# Refining a minibinder against a Kp4 domain-containing protein

The surface this binder covers is made largely of loops and short helical stretches. Valines and an isoleucine offer nonpolar patches, with small residues such as glycine and serine between them and charged side chains nearby. The target is a killer toxin Kp4 domain-containing protein from an unclassified Pseudogymnoascus.

Target sequence: MRFSFPTIAVVALGACHATALGINCRGSSNCAGGVSAMSDIADAMDQGIADGNGDRFYDTGAQMACSRTIVAGWVCAFWQFADAKGTLQDGRNYVRSLQNHDCVNCGSVPLAPGNPDVTTGALTVNFVTDACCVPGPTANWCYC

Starting binder, 89 residues: MKRNYKEWFMKQKKLKAFYNKFTANEISVEEMYQFLEVIESIMEILETGIAALEAKGDLDEDEESLLASDKKGYEIMTDLYGKVEARLA

Co-folded model of the target and the binder:
Amino acid sequence: MRFSFPTIAVVALGACHATALGINCRGSSNCAGGVSAMSDIADAMDQGIADGNGDRFYDTGAQMACSRTIVAGWVCAFWQFADAKGTLQDGRNYVRSLQNHDCVNCGSVPLAPGNPDVTTGALTVNFVTDACCVPGPTANWCYC
Amino acid sequence: MKRNYKEWFMKQKKLKAFYNKFTANEISVEEMYQFLEVIESIMEILETGIAALEAKGDLDEDEESLLASDKKGYEIMTDLYGKVEARLA
């Protein structure tokens, strides 16, 4: 389903049409270096939950899980915007929403119902230069 | 101009499988040629998306982000392609 509203270009100097950004697959251009990173993030979180860490709590900005990219850097999951925070299990549930949205490597999903702007609080999967963990030589992902 | 996300997702899964074999040095010559085919198909999808976005012009923030990502992806795939070719030489 695609709506392309032809924005009637109202010639109003300086006017912009602001649109809420709900669930999306946006991120750093370096997300292109991910190799099915969303799947890796889900696997890493599943491992953490299987290890008994589903109730482990993460504050805003704390990374929960990471996937190695084929460039210098990582794709990691973390709470972003406002005072978003929660458990590993909460994060895994929101990652399922990103998977259902067909996000391959990166994306962000608002926590509040009704698909509001992600700046109201979100689970974000995006490129970072420093990961919270380093996977072993035979693995592509890890959880924190 | 829409990307077929089912096709895109499938090609990304194939890329992951071949990439893992390649980096582990556990990839056959036949598999390396199949890897090149997957890389090429991803590059074709990216090239089509880039061309469409550039032709449209007046991109919104989502479209600008997709264009930047497709261009970076094309650069990454070009580099990977060359690495696979070098090993085949």

All structures and binding effects here are computed, not measured.

The starting binder meets the target with two helices. On helix 1, Y5 lies against target D102, Q12 touches target V104 and S36, K16 forms a salt bridge with target D40, and Y19 rests on target I70. On helix 3, D62 pairs with target R26, K72 lies along target S29, N30 and A32, and I76 meets target A32, G33, I70 and V71.

## Candidate 1: S to M at position 69, D to N at position 79

Both binder residues sit on helix 3. S69 only grazes target S29 and A32, and D79 has no lasting contact. These replacements yield a much tighter predicted binder, and both are carried forward.

M69 lies against target R26, G27 and C31, while binder W8 gains a contact with target V104. The long, flexible methionine probably fills space that serine leaves empty, although its effect is not separated from that of N79.

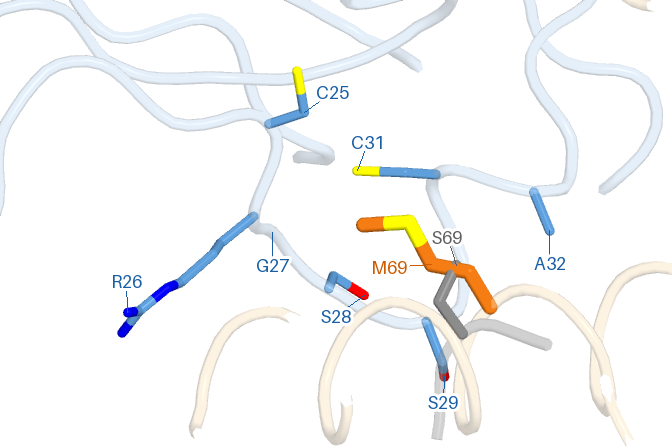
S to M at position 69, with the old side chain gray, the new one orange, and target residues, including R26, G27 and C31, blue. Only one of the repeated predictions is pictured each time, with dashes for its possible hydrogen bonds; the text goes by what most predictions agree on, which may be fewer bonds.

## Candidate 2: Y to F at position 5, N to H at position 20

On binder helix 1, Y5 rests against target D102 and N20 hydrogen-bonds to target N140. The call for this pair is that predicted binding is sharply down, so neither is kept.

No reliable bound arrangement emerges. Losing the tyrosine hydroxyl or disturbing the asparagine's hydrogen bond could each be responsible.

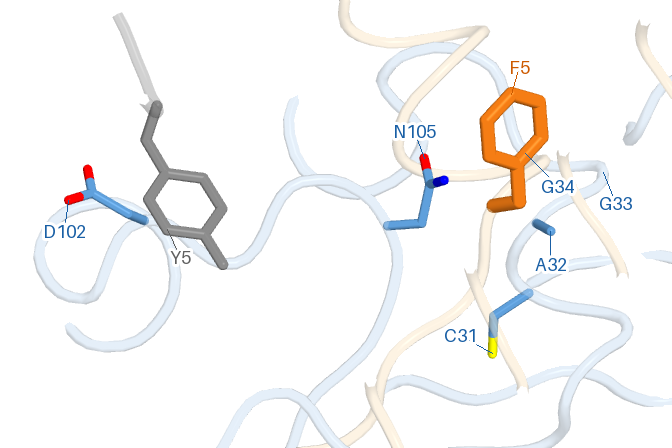
Y to F at position 5, overlaid on the earlier design's pose near target D102 and N105.

## Candidate 3: K to Q at position 72, G to V at position 73

On binder helix 3, K72 lies along target S29 and A32, and G73 just reaches that alanine. The binder bearing these replacements is predicted to stick far worse than the best design so far, and is set aside.

Its placement on the target is uncertain. Glutamine lacks lysine's reach and charge, while valine adds a branch close to the target, and either might spoil the fit.

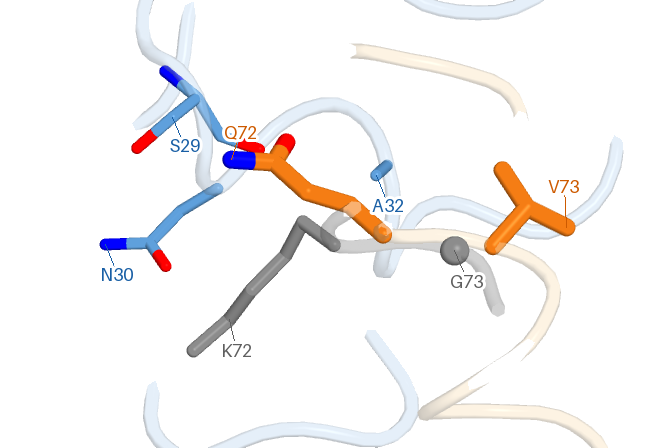
K to Q at position 72 and G to V at position 73, beside target S29, N30 and A32.

## Candidate 4: D to R at position 62, I to W at position 76

On binder helix 3, D62 forms a salt bridge with target R26, and I76 nestles against target A32, I70 and V71. This variant is modelled to engage the target far less strongly than the best design so far, and is dropped.

The complex is too uncertain to read for contacts. Plausibly, arginine repels the former salt-bridge partner, or tryptophan is too bulky for the patch that holds isoleucine.

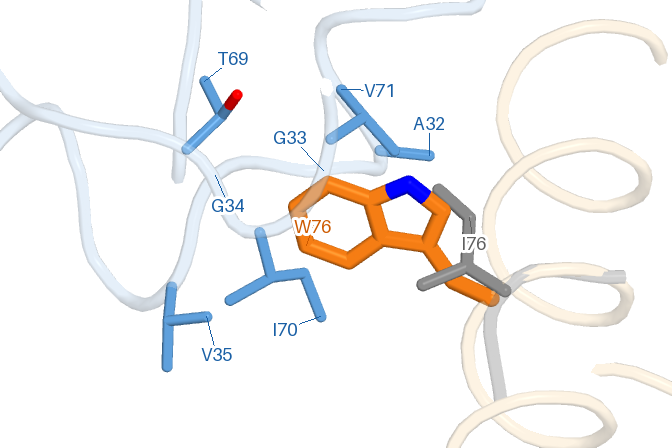
I to W at position 76, overlaid on the earlier design's pose near target A32, I70 and V71.

## Candidate 5: Y to R at position 19, A to H at position 68

Binder Y19, on helix 1, covers target I70, and binder A68, on helix 3, brushes target S29. Under these replacements the interface is expected to become much weaker, so neither is retained.

No dependable binding mode is found. Trading an aromatic ring for a charged group beside isoleucine is a likely cost, though histidine may contribute too.

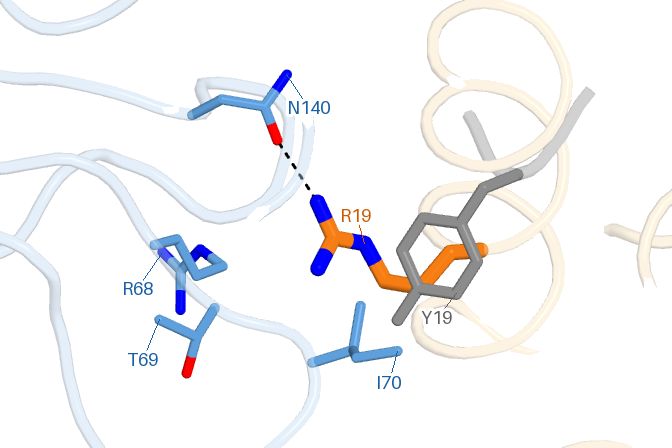
Y to R at position 19, near target R68, I70 and N140.

## Candidate 6: M to I at position 69, K to L at position 72

On binder helix 3, M69 contacts target R26, G27 and C31, and K72 contacts target S29 and A32. So here is the prediction for this variant: it binds far worse, and the best design so far stands.

The binder cannot be placed with confidence. Both replacements exchange a long, unbranched side chain for a shorter, branched one, which suggests that nonpolar character alone is not enough here.

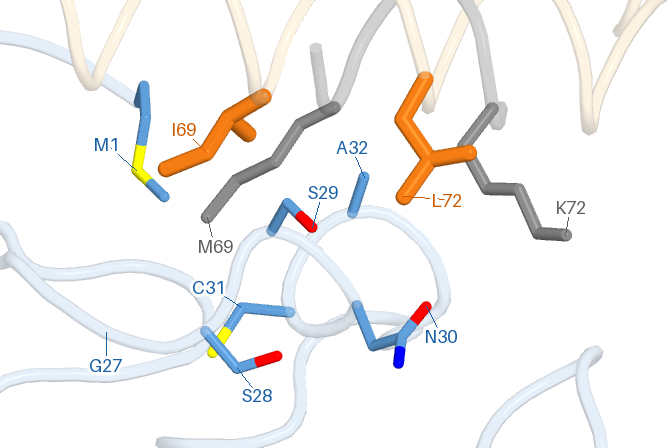
M to I at position 69 and K to L at position 72, near target G27, S29, C31 and A32.

## Candidate 7: A to H at position 68, G to F at position 73

On binder helix 3, A68 and G73 make only glancing contact with target S29 and A32, respectively. Applied to this binder, the replacements yield looser predicted binding and are not kept.

H68 still only skims target S29, while F73 reaches target V35. Binder Q12 gains a hydrogen bond to the backbone of target S36, and binder K16 gains bonds to target S67 and the backbone of target G34. However, binder M69 loses its contact with target R26. The added bulk may shift the binder at a cost that the new contacts do not repay.

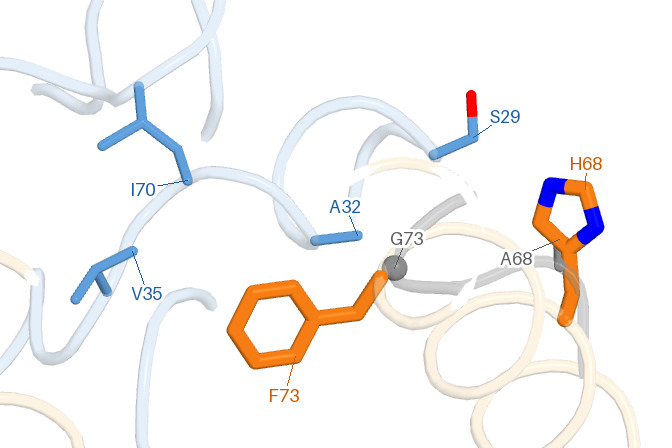
G to F at position 73 and A to H at position 68, with target S29, A32, V35 and I70.

## Candidate 8: L to W at position 15, K to V at position 72

Binder L15, on helix 1, sits against target V35, and binder K72 runs along target S29 and A32. The call here is that computed binding is steeply down, and the candidate is discarded.

There is no trustworthy complex to inspect. Tryptophan may crowd the target valine. Also, glutamine, leucine and valine at binder position 72 all accompany large losses, hinting that lysine's length or charge matters, although none of them is tested alone.

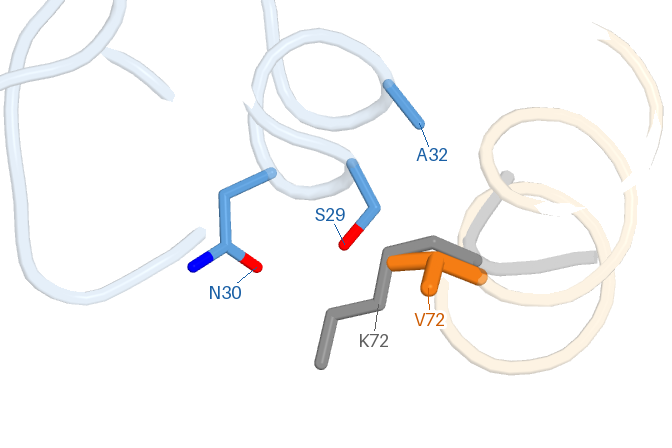
K to V at position 72, beside target S29, N30 and A32.

## Candidate 9: F to L at position 9, E to K at position 47

Binder F9, on helix 1, scarcely meets target S36, and binder E47, on helix 2, has no stable contact. The binder bearing this pair is predicted to stick far better than the best design so far, and takes its place.

L9 now settles against target S36, as does binder Q12. Binder K13 gains a hydrogen bond to target S39, and binder K16 gains one to the backbone of target G34. The smaller leucine may let helix 1 seat more closely. K47 stays off the interface, but an effect of its reversed charge cannot be excluded.

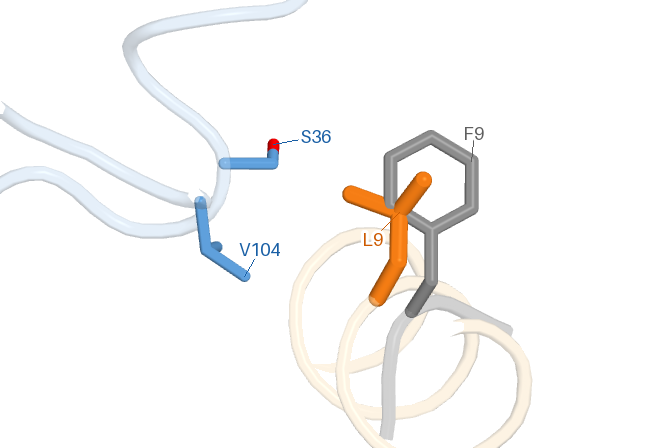
F to L at position 9, near target S36 and V104.

## Candidate 10: M to L at position 32, A to E at position 52

Both residues lie on binder helix 2, without lasting target contacts. The variant is predicted to engage the target about as strongly as the best design so far, which stays in place.

Neither new side chain settles on the target, which probably explains why even an added charge matters little.

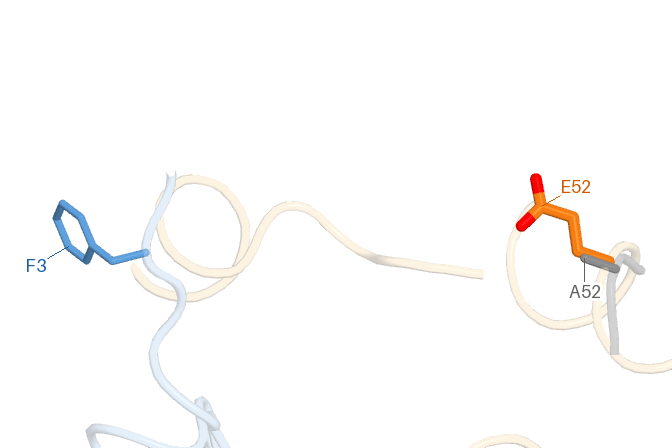
A to E at position 52, with target F3.

## Candidate 11: K to E at position 14, A to E at position 52

Neither K14 on binder helix 1 nor A52 on helix 2 touches the target consistently. Under these replacements the modelled interface becomes neither clearly stronger nor weaker, and they are not adopted.

Both glutamates remain outside the interface, so these positions seem to tolerate negative charge.

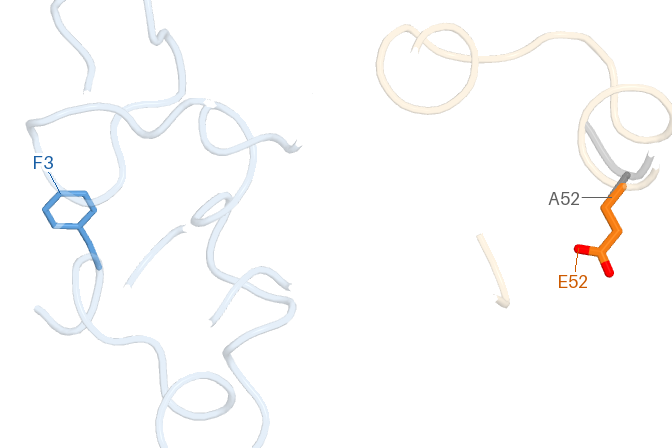
A to E at position 52 in this candidate, shown with target F3.

## Candidate 12: K to E at position 14, T to V at position 23

K14 and T23, both on binder helix 1, lack a regular partner on the target. So the forecast for this variant is that it binds about the same, and the best design so far is unchanged.

The new residues also lack partners. Contacts lapse between binder L9 and target S36, binder Q12 and target V35, and binder K13 and target S39. The contacts do not explain why predicted binding holds.

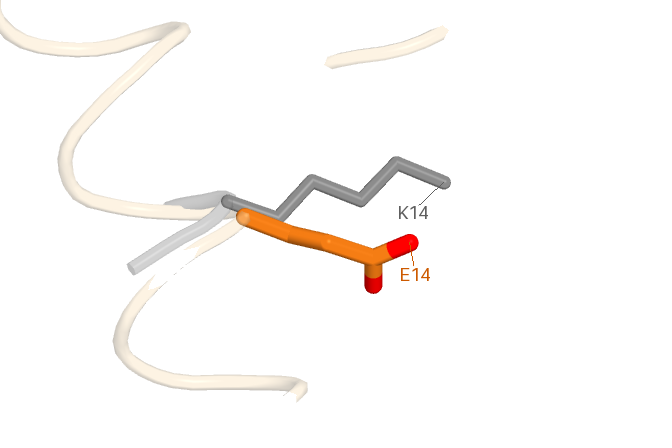
K to E at position 14, with no target residue close enough to draw.

## Candidate 13: M to L at position 32, Y to K at position 81

Binder M32, on helix 2, and Y81, on helix 3, make no sustained target contact. Replacing them yields a binder predicted to be roughly equivalent to the best design so far, and neither replacement is carried forward.

L32 and K81 likewise stay clear of the target, presumably leaving the binding face undisturbed.

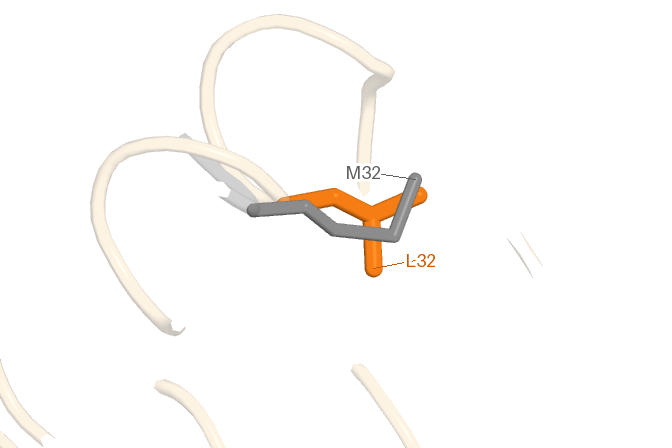
M to L at position 32, with no target residue within drawing range.

## Candidate 14: L to F at position 9, Y to H at position 19

On binder helix 1, L9 rests on target S36 and Y19 on target I70. The call for these replacements is that predicted binding is down, so leucine and tyrosine stay.

The restored F9 again only grazes target S36. Binder Q12 stops resting on that serine, and binder K16 loses its bond to the backbone of target G34. This reversal supports the idea that leucine seats the helix better. H19 still touches target I70, but its smaller, more polar ring may share in the loss.

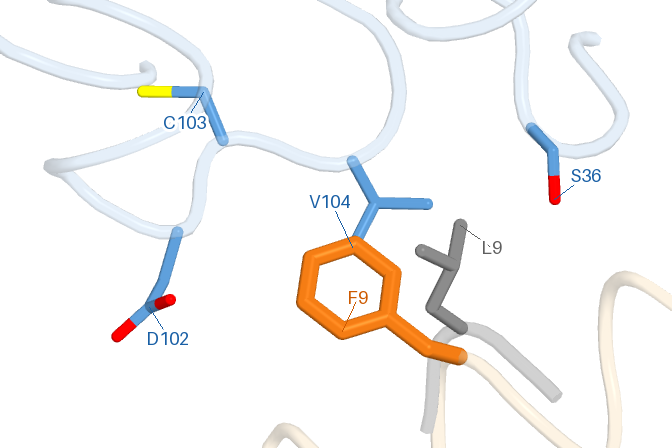
L to F at position 9, near target S36, D102 and V104.

## Candidate 15: K to E at position 14, I to T at position 45

Binder K14, on helix 1, and I45, on helix 2, have no persistent target contacts. The binder bearing these replacements is expected to stick about as well as the best design so far, which is retained.

Neither new residue joins the interface. The hydrogen bond from binder K13 to target S39 disappears again, suggesting that it contributes little.

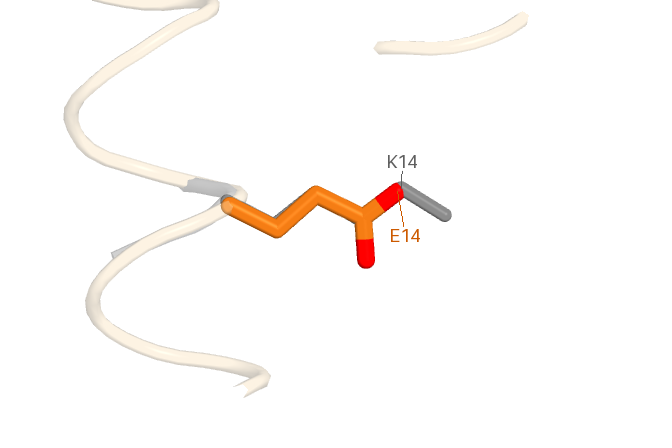
K to E at position 14 in this candidate, with no target residue near enough to show.

## Candidate 16: K to I at position 16, K to L at position 56

Binder K16, on helix 1, forms a salt bridge with target D40, hydrogen-bonds to the backbone of target G34 and V35, and leans on target V35 and N140. Binder K56, on helix 2, has no lasting contact. The variant is predicted to engage the target far less strongly than the best design so far, and is dropped.

No convincing bound structure results. Isoleucine's side chain can form neither the salt bridge nor the hydrogen bonds, making position 16 the likelier cause, though it is not tested alone.

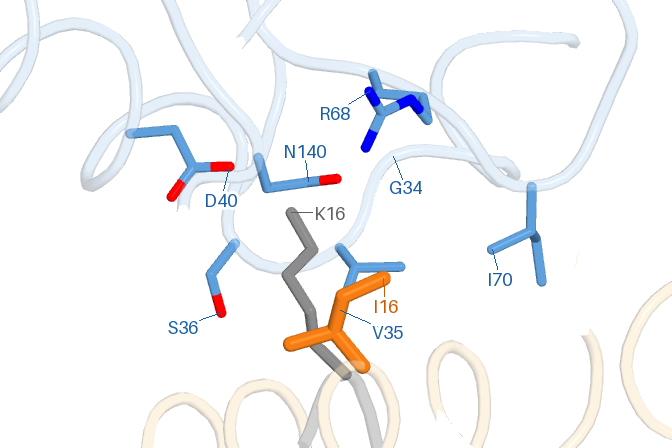
K to I at position 16, near target G34, V35, D40 and N140.

## The final design

The best design overall is candidate 9, predicted to bind far better than the start. It carries F to L at position 9, E to K at position 47, S to M at position 69 and D to N at position 79.

Final sequence: MKRNYKEWLMKQKKLKAFYNKFTANEISVEEMYQFLEVIESIMEILKTGIAALEAKGDLDEDEESLLAMDKKGYEIMTNLYGKVEARLA

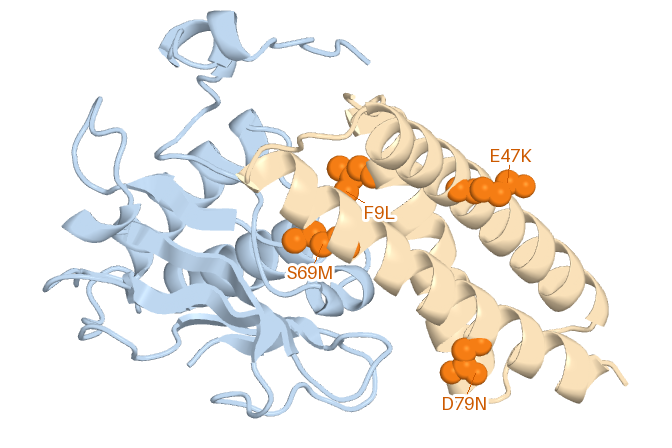
The final complex, with the target pale blue, the binder pale orange, and side chains that differ from the start as orange spheres.

## What this target wants from a binder

Because the replacements come in pairs, preferences at single positions are inferences.

On binder helix 1, the predictions favor lysine at 16, which reaches target D40 and the backbone of target G34 and V35. Around it, they favor leucine at 9 against target S36, leucine at 15 against target V35, tyrosine at 5 against target D102 and V104, and tyrosine at 19 over target I70.

On binder helix 3, they favor aspartate at 62 opposite target R26, and isoleucine at 76 against target A32, I70 and V71. Between these, the long, unbranched methionine at 69 and lysine at 72 follow the target stretch from R26 to A32.

The predictions are largely indifferent to the replacements tried at binder positions 14, 23, 32, 45, 52 and 81. They disfavor removing either salt bridge, placing shorter or branched residues at 69 and 72, and adding bulky rings at 9, 15, 73 or 76.